Mutating a nanobody against an archaeal RelE/StbE toxin

The target is an archaeal type II toxin-antitoxin system mRNA interferase toxin of the RelE/StbE family.

Target sequence: MKYKLQLSNKTLKHLKKLDKYQKIEIIKVFQRIVDNPYMFKPLRYELKGYYRARIGRYRIIFKIDKDIVFIVGIEHRKKAY

Starting nanobody, numbered sequentially along the chain: QVQLVESGGALVQPGGSLRLSCAASGFTSRIVLNRWYRQAPGKEREWVAGMFVDDDTTSYEDSVKGRFTISRDDARNTVYLQMNSLKPEDTAVYYCNVLNTFQYWGQGTQVTVSS

The two are predicted to dock like this:
């Protein structure tokens, strides 16, 4: 089954702020998520139903709804835990 | 209505060159990423190249680095993939991909590298 990729507006804004190293990697990671989103780590508790992919110091948070992979946001790991 | 139309696919000999085009129309918001993908018979679709529109940062899959170049003509809203030193392994349907709020795919253009 082929997945469609959607980005939140928050994610779109964040992409412009990534450094060049991270921009190079994000192109690859989005492909991997769309190809096999269930291979990524599911989140627990209050974020049950969401998944996480890592890219350097950032984490990509997404959810899967039918054939749509929706990228909710990109988070920086420097935040408390 | 958003449309992506690839063109330029052809049959070429090993060592040859091709330039693929992807004309975009119907976009009302800025494009964030332009990407090229390819899918060989019996294989999964794989990423080939990408470009961030705002600063022209590019990235390439290792097997095409140095041989392929992604570029963009903003005035024509068109993305190109210049493919040099083509190998039989580059045989595939090549897909244009555009990303903003949504991801958009073209229909694909066939590239065949064969003697």
């Amino acid at each position: 089954m082929k997945y469609k990729l959607q980005l939140s507006n928050k994610t779109l804004k964040h992409l412009k702020k990534l450094d060049k190293y991270q921009k190079i990697e994000i192109i690859k990671v989005f492909q991997r998520i769309v190809d096999n989103p269930y291979m990524f780590k599911p989140l627990r508790y209050e974020l049950k139903g969401y998944y996480r992919a890592r890219i350097g110091r950032y984490r990509i948070i997404f959810k899967i709804d039918k054939d749509i992979v929706f990228i909710v946001g990109i988070e920086h790991r420097k935040k408390a835990y | 209505q958003v449309q992506l139309v690839e063109s330029g696919g052809a049959l070429v000999q090993p060592g040859g060159s091709l330039r693929l085009s992807c004309a975009a129309s119907g976009f009302t918001s800025r494009i964030v990423l332009n990407r090229w993908y390819r899918q060989a018979p019996g294989k999964e679709r794989e990423w080939v190249a990408g470009m961030f529109v705002d600063d022209d940062t590019t990235s390439y899959e290792d097997s095409v680095k140095g041989r392929f170049t992604i570029s963009r003509d903003d005035a024509r809203n068109t993305v190109y993939l210049q493919m040099n030193s083509l190998k039989p392994e580059d045989t595939a349907v090549y897909y244009c991909n555009v990303l903003n709020t949504f991801q958009y795919w073209g229909q694909g253009t066939q590239v065949t590298v064969s003697s």

All structures and binding effects here come from computation, not from measurement.

1. What happens when the nanobody's Leu33 goes to Phe in CDR1 and Phe102 to Ile in CDR3? The starting design has no reliable pose on the toxin, so its residues have no assignable partners. Result: the pair is predicted to diminish binding. The variant, which moves an aromatic ring from one loop to another, cannot be placed reliably either.

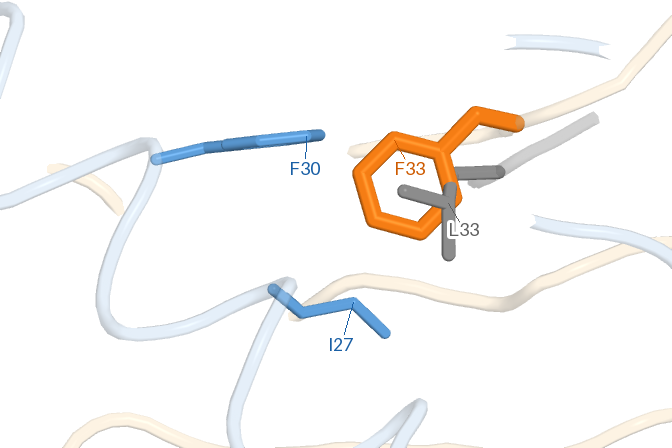
Leu33 to Phe near target Ile27 and Phe30, with old side chains in gray, new ones in orange and target residues in blue. The close-ups each come from a single predicted structure, whose polar contacts are dashed; the text counts only contacts that most of the models share.

2. How does CDR2 respond to Asp55 to Asn and Thr57 to Asn? Neither original residue has an established contact. Result: predicted binding drops below that of the start. The mutations remove a negative charge and a branched side chain, but with the pose still uncertain, neither loss can be blamed.

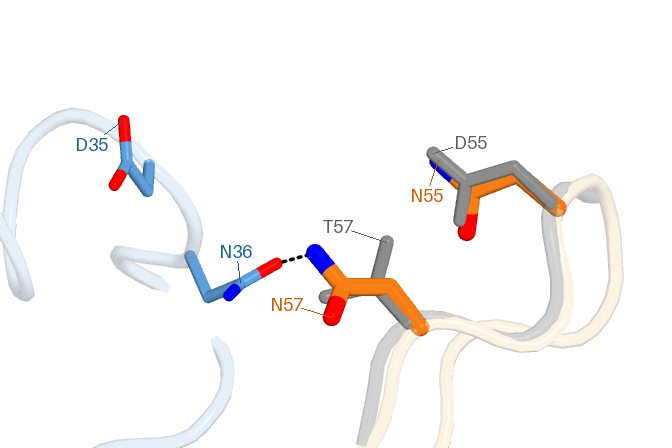
Thr57 to Asn and Asp55 to Asn with target Asp35 and Asn36, the old binder overlaid on the new pose.

3. What about hydroxyl-bearing side chains, with Asp54 to Thr in CDR2 and Phe102 to Tyr in CDR3? What the old residues touch is unknown. Result: this variant is expected to diminish binding. The hydroxyls could form hydrogen bonds, but no dependable pose emerges to show whether they do.

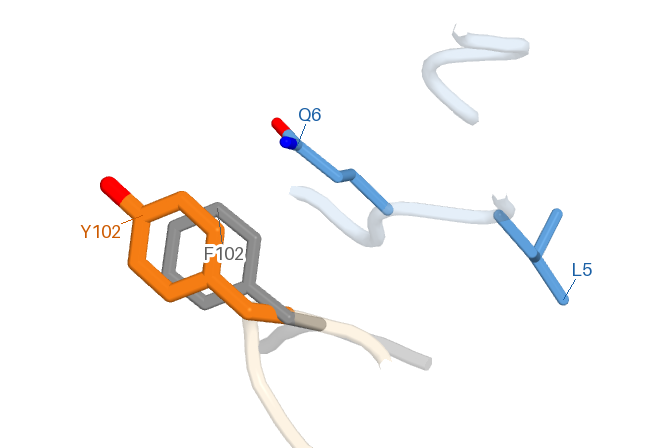
Phe102 to Tyr alongside target Leu5 and Gln6.

4. What follows from Thr58 to Met in CDR2 and Asn100 to Phe in CDR3? Both polar residues, with no known partners, give way to larger hydrophobic ones. Result: the prediction is for diminished binding. Greasy side chains generally help when they have a surface to fit against, and no such fit is established here.

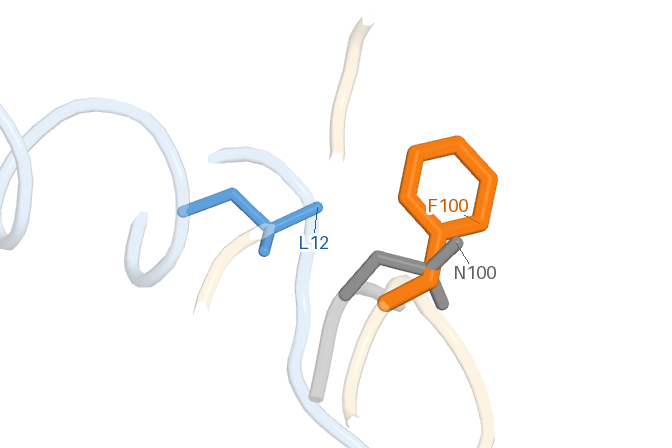
Asn100 to Phe beside target Leu12.

5. How do charges fare, with Phe52 to Glu in CDR2 and Leu99 to Lys in CDR3? The two hydrophobic originals have no defined contacts. Result: binding is predicted to diminish. Charged groups are costly to bury without a partner, though the unsettled pose leaves that explanation untested.

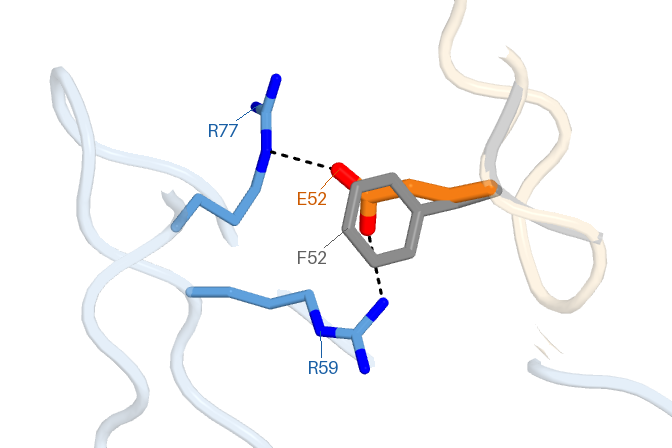
Phe52 to Glu with target Arg59 and Arg77, the old binder overlaid on the new pose.

6. And if the same positions stay hydrophobic, with Phe52 to Ile and Leu99 to Phe? The comparison is again with the unplaced starting design. Result: these mutations are also predicted to diminish binding, and the pose remains uncertain. Since uncharged replacements fare poorly too, shape may matter at one or both positions.

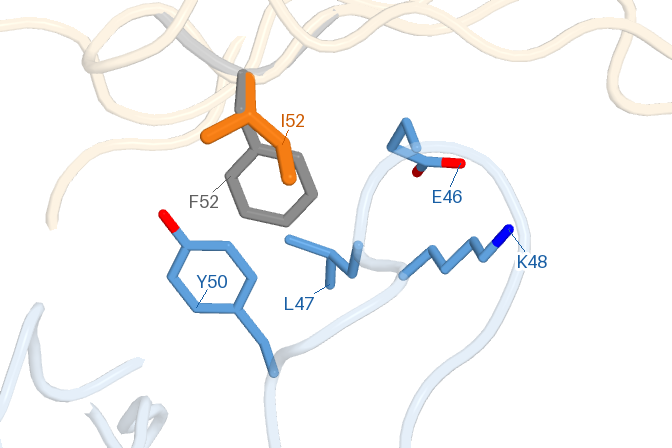
Phe52 to Ile with target Glu46, Leu47, Lys48 and Tyr50, the old binder overlaid on the new pose.

7. What does CDR2 make of Asp55 to Gly and Thr57 to Val? These remove an acidic side chain and a hydroxyl, neither with an assigned partner. Result: modelled binding falls, with no trustworthy pose. Both variants that replace this pair trail the start, hinting that at least one original is useful.

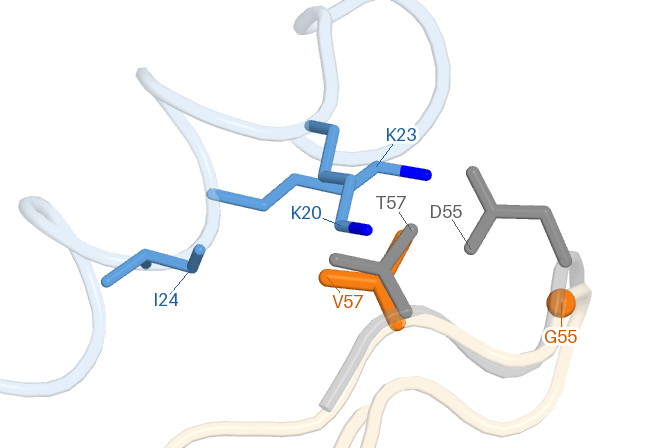
Thr57 to Val and Asp55 to Gly near target Lys20, Lys23 and Ile24.

8. What is the effect of Asp55 to Thr in CDR2 with Leu99 to Val in CDR3? Both introduce short, branched side chains where the contacts are unknown. Result: the combination is predicted to diminish binding. No reliable interface appears to explain why.

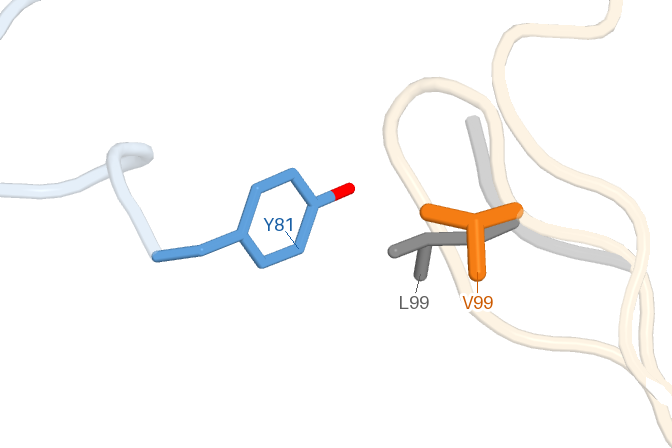
Leu99 to Val with target Tyr81, the old binder overlaid on the new pose.

9. How do longer side chains behave, with Leu33 to Met in CDR1 and Gln103 to Arg in CDR3? Neither old residue can be tied to a spot on the toxin. Result: diminished binding is predicted, and the start remains the best design so far. Extra positive charge may suit this lysine-rich target poorly, but without a firm pose that is speculation.

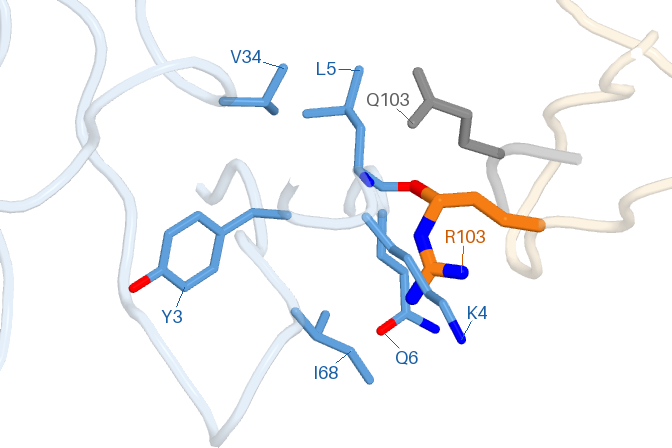
Gln103 to Arg among target Tyr3, Lys4, Leu5, Gln6, Val34 and Ile68.

10. What comes of Thr58 to Ser and Ser59 to Ala? These CDR2 neighbors, with no established contacts, lose a methyl and a hydroxyl respectively. Result: the pair is predicted to boost binding greatly, and both mutations carry forward. A credible pose now appears against a helix of the toxin. Ala59 rests on target Ile27 and Lys28, while Ser58 just grazes target Ile24 and Ile27. A small nonpolar side chain plausibly suits this patch because it leaves no hydroxyl to bury, although the two mutations cannot be credited separately.

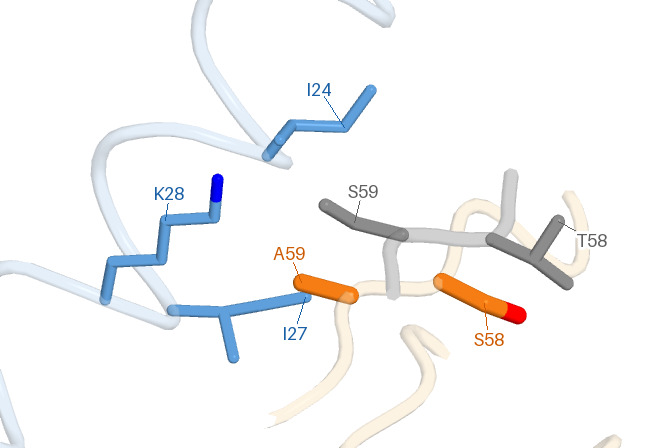
Ser59 to Ala and Thr58 to Ser with target Ile24, Ile27 and Lys28.

11. What happens with Phe52 to Trp in CDR2 and Thr101 to Gly in CDR3? In the best design so far, Phe52 lies against target Leu15, Lys23 and Ile27, and Thr101 makes a backbone-to-backbone hydrogen bond with target Leu7. Result: the variant is predicted to diminish binding. Trp52 keeps the old contacts, reaches target Ile26 and hydrogen-bonds to the backbone of target Lys23, while Gly101 preserves the bond to Leu7. The contacts therefore do not explain the decline. Glycine may loosen CDR3, or the larger ring may fit with some strain.

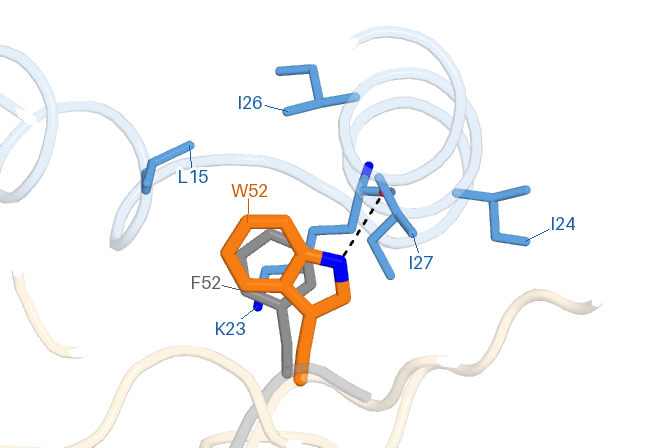
Phe52 to Trp among target Leu15, Lys23, Ile24, Ile26 and Ile27.

12. How does CDR3 take Asn100 to Ser and Phe102 to Arg? Asn100 only brushes target Leu7 and Leu12, while Phe102 leans on target Gln6. Result: a boost in binding is predicted, making this the best design so far. Ser100 brushes the same leucines, and Arg102 makes only glancing contact with target Leu5 and Gln6. The gains appear elsewhere: the nanobody's Val32 now meets target Leu15, and its Thr101 meets target Leu12. The mutations may let the loops settle closer to these hydrophobic side chains.

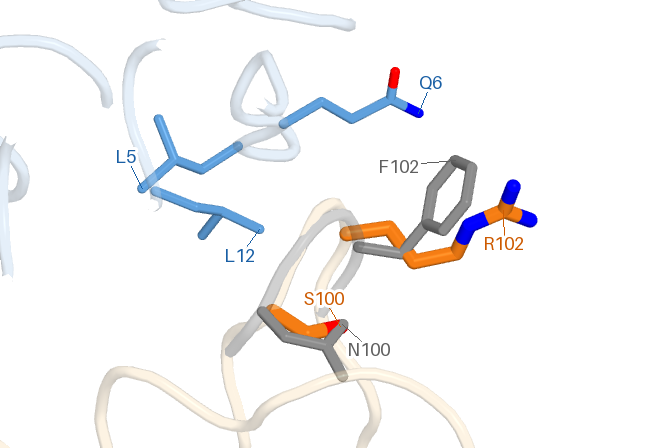
Phe102 to Arg and Asn100 to Ser with target Leu5, Gln6 and Leu12.

13. What do Arg30 to Asn and Val32 to Leu do in CDR1? Arg30 presses against target Lys16, putting two positive charges close together, and Val32 contacts target Leu12 and Leu15. Result: together they are predicted to boost binding, and both are kept. Asn30 lightly touches target Asn9, Leu12, Lys13 and Lys16, while Leu32 holds both leucines and extends to Lys16. That lysine also gains a hydrogen bond to the backbone of the nanobody's Ile31 and a contact with its Asp54. The nanobody's Thr101 shifts its packing from target Leu12 to Leu7. Relief of charge repulsion and a fuller hydrophobic fit could both contribute.

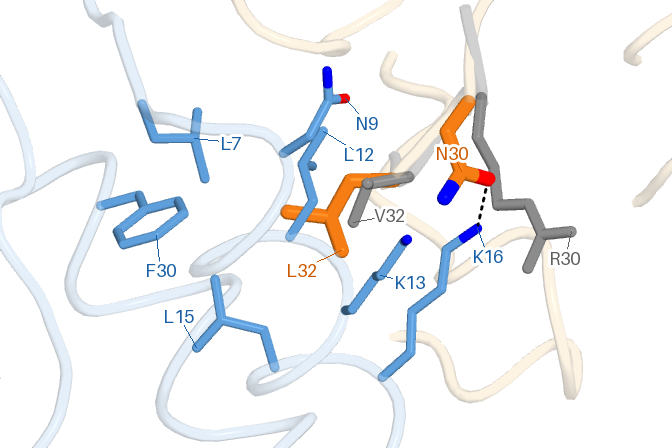
Val32 to Leu and Arg30 to Asn with target Leu7, Asn9, Leu12, Lys13, Leu15, Lys16 and Phe30.

14. What about Asn30 to Glu in CDR1 with Ser100 to Ile in CDR3? Asn30 skims the target helix from Asn9 to Lys16, and Ser100 skims target Leu7 and Leu12. Result: predicted binding is diminished. Glu30 forms a salt bridge with target Lys16, but that lysine loses its links to the nanobody's Ile31 and Asp54. Ile100 remains a marginal contact, and the nanobody's Thr101 stops packing against target Leu7. The salt bridge may draw Lys16 away from a more useful arrangement, or the bulkier Ile100 may displace CDR3.

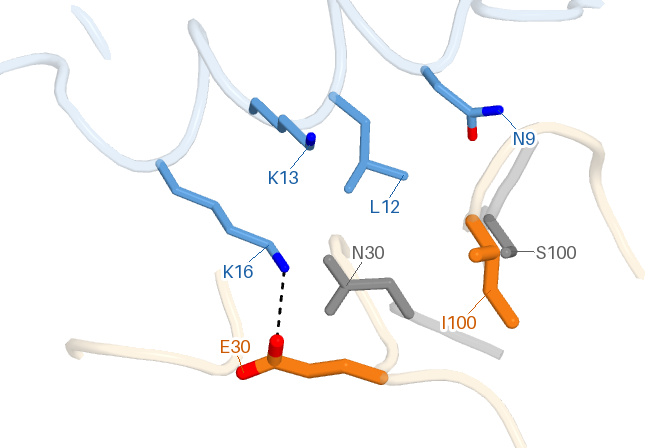
Asn30 to Glu and Ser100 to Ile with target Asn9, Leu12, Lys13 and Lys16.

15. How does CDR2 handle Phe52 to Tyr and Asp55 to Lys? Phe52 nestles among target Leu15, Lys23, Ile26 and Ile27, and Asp55 lies against target Lys23, forming a salt bridge. Result: the mutations are predicted to diminish binding sharply, and the pose becomes unreliable. In the earlier arrangement, Lys55 would turn attraction into repulsion, and Tyr52 would bring a hydroxyl into a largely nonpolar site. Either could be responsible.

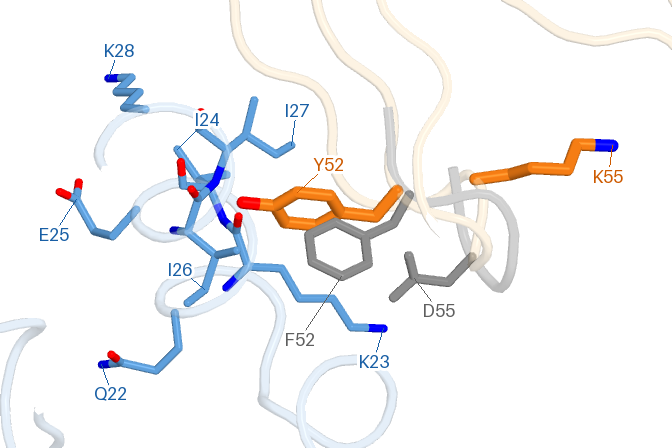
Phe52 to Tyr and Asp55 to Lys with target Gln22 through Lys28, the variant overlaid on the earlier design's pose.

16. What follows from Asn30 to Tyr in CDR1 and Gly50 to Pro in CDR2? Asn30 has only light contact with target Asn9, Leu12, Lys13 and Lys16, and Gly50 just reaches target Ile27. Result: a steep loss of binding is predicted, with no dependable pose. Proline restricts the backbone and removes its amide hydrogen, which could distort the base of CDR2. Tyrosine might also crowd the target helix.

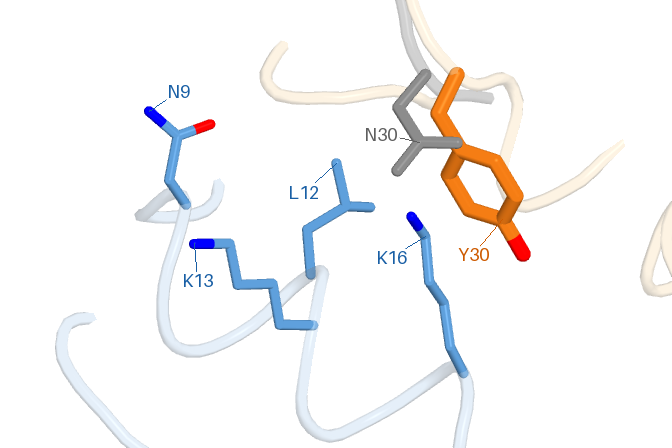
Asn30 to Tyr near target Asn9, Leu12, Lys13 and Lys16.

17. What is the effect of Gly50 to Arg in CDR2 with Gln103 to Gly in CDR3? Gly50 grazes target Ile27, and Gln103 sits against target Leu5. Result: this pair is predicted to diminish binding greatly, and the variant cannot be placed with confidence. Like proline, arginine may need more room than position 50 offers, while Gly103 gives up the side chain that met Leu5. Neither Gly50 mutation is tested alone, so crowding remains an inference.

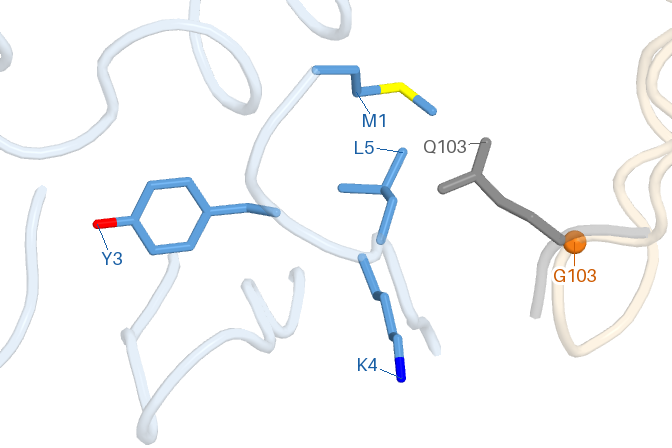
Gln103 to Gly with target Met1, Tyr3, Lys4 and Leu5, the variant overlaid on the earlier design's pose.

The best design overall is variant 13, which carries Arg30 to Asn, Val32 to Leu, Thr58 to Ser, Ser59 to Ala, Asn100 to Ser and Phe102 to Arg. It has a confidently modelled interface and is predicted to bind far better than the start.

Final sequence: QVQLVESGGALVQPGGSLRLSCAASGFTSNILLNRWYRQAPGKEREWVAGMFVDDDTSAYEDSVKGRFTISRDDARNTVYLQMNSLKPEDTAVYYCNVLSTRQYWGQGTQVTVSS

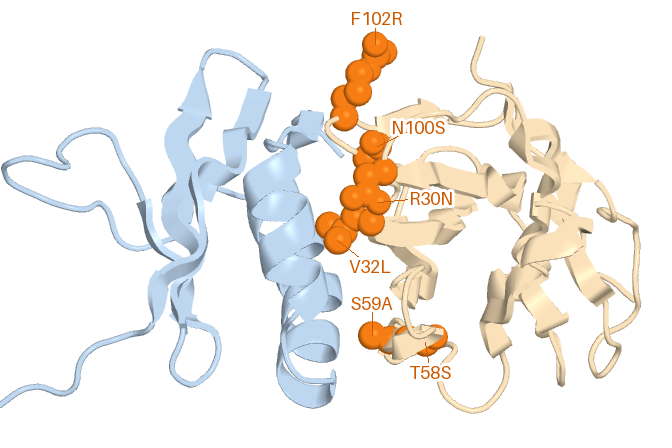
The whole final complex, with the target in pale blue, the nanobody in pale orange and side chains that differ from the start as orange spheres.

So what does this toxin want from a binder? The predictions favor well-fitted hydrophobic side chains against its helices. The nanobody's Leu32 covers target Leu12 and Leu15, while its Leu33, Trp47, Phe52 and small Ala59 gather around target Ile27. Along the toxin's N-terminal stretch, the nanobody's Leu99 contacts target Leu5 and Leu7 as well as helical Phe30, Gln103 meets Leu5, and Thr101 pairs backbones with Leu7. The framework helps too: Tyr37 hydrogen-bonds to target Gln31, and Glu44 and Trp105 engage target Met1.

Around the target's lysines, the predictions favor acidic side chains at nanobody positions 54 and 55, both forming salt bridges with Lys23, with Thr57 packed alongside. At position 30 they favor a modest, neutral residue, in an arrangement where target Lys16 bonds to the backbone of the nanobody's Ile31. Small serines at 58 and 100 and arginine at 102 belong to the favored design but touch the target only lightly.

The predictions argue against positive charge beside target Lys16 or Lys23, against replacing the nanobody's Gly50 or Phe52, and against stripping its Thr101 or Gln103 down to glycine. Because every mutation comes paired with another, these cautions are firmer for the combinations than for any single position. An added hydrogen bond or salt bridge is not enough in itself: the favored design is the one whose loops appear to fit the toxin together.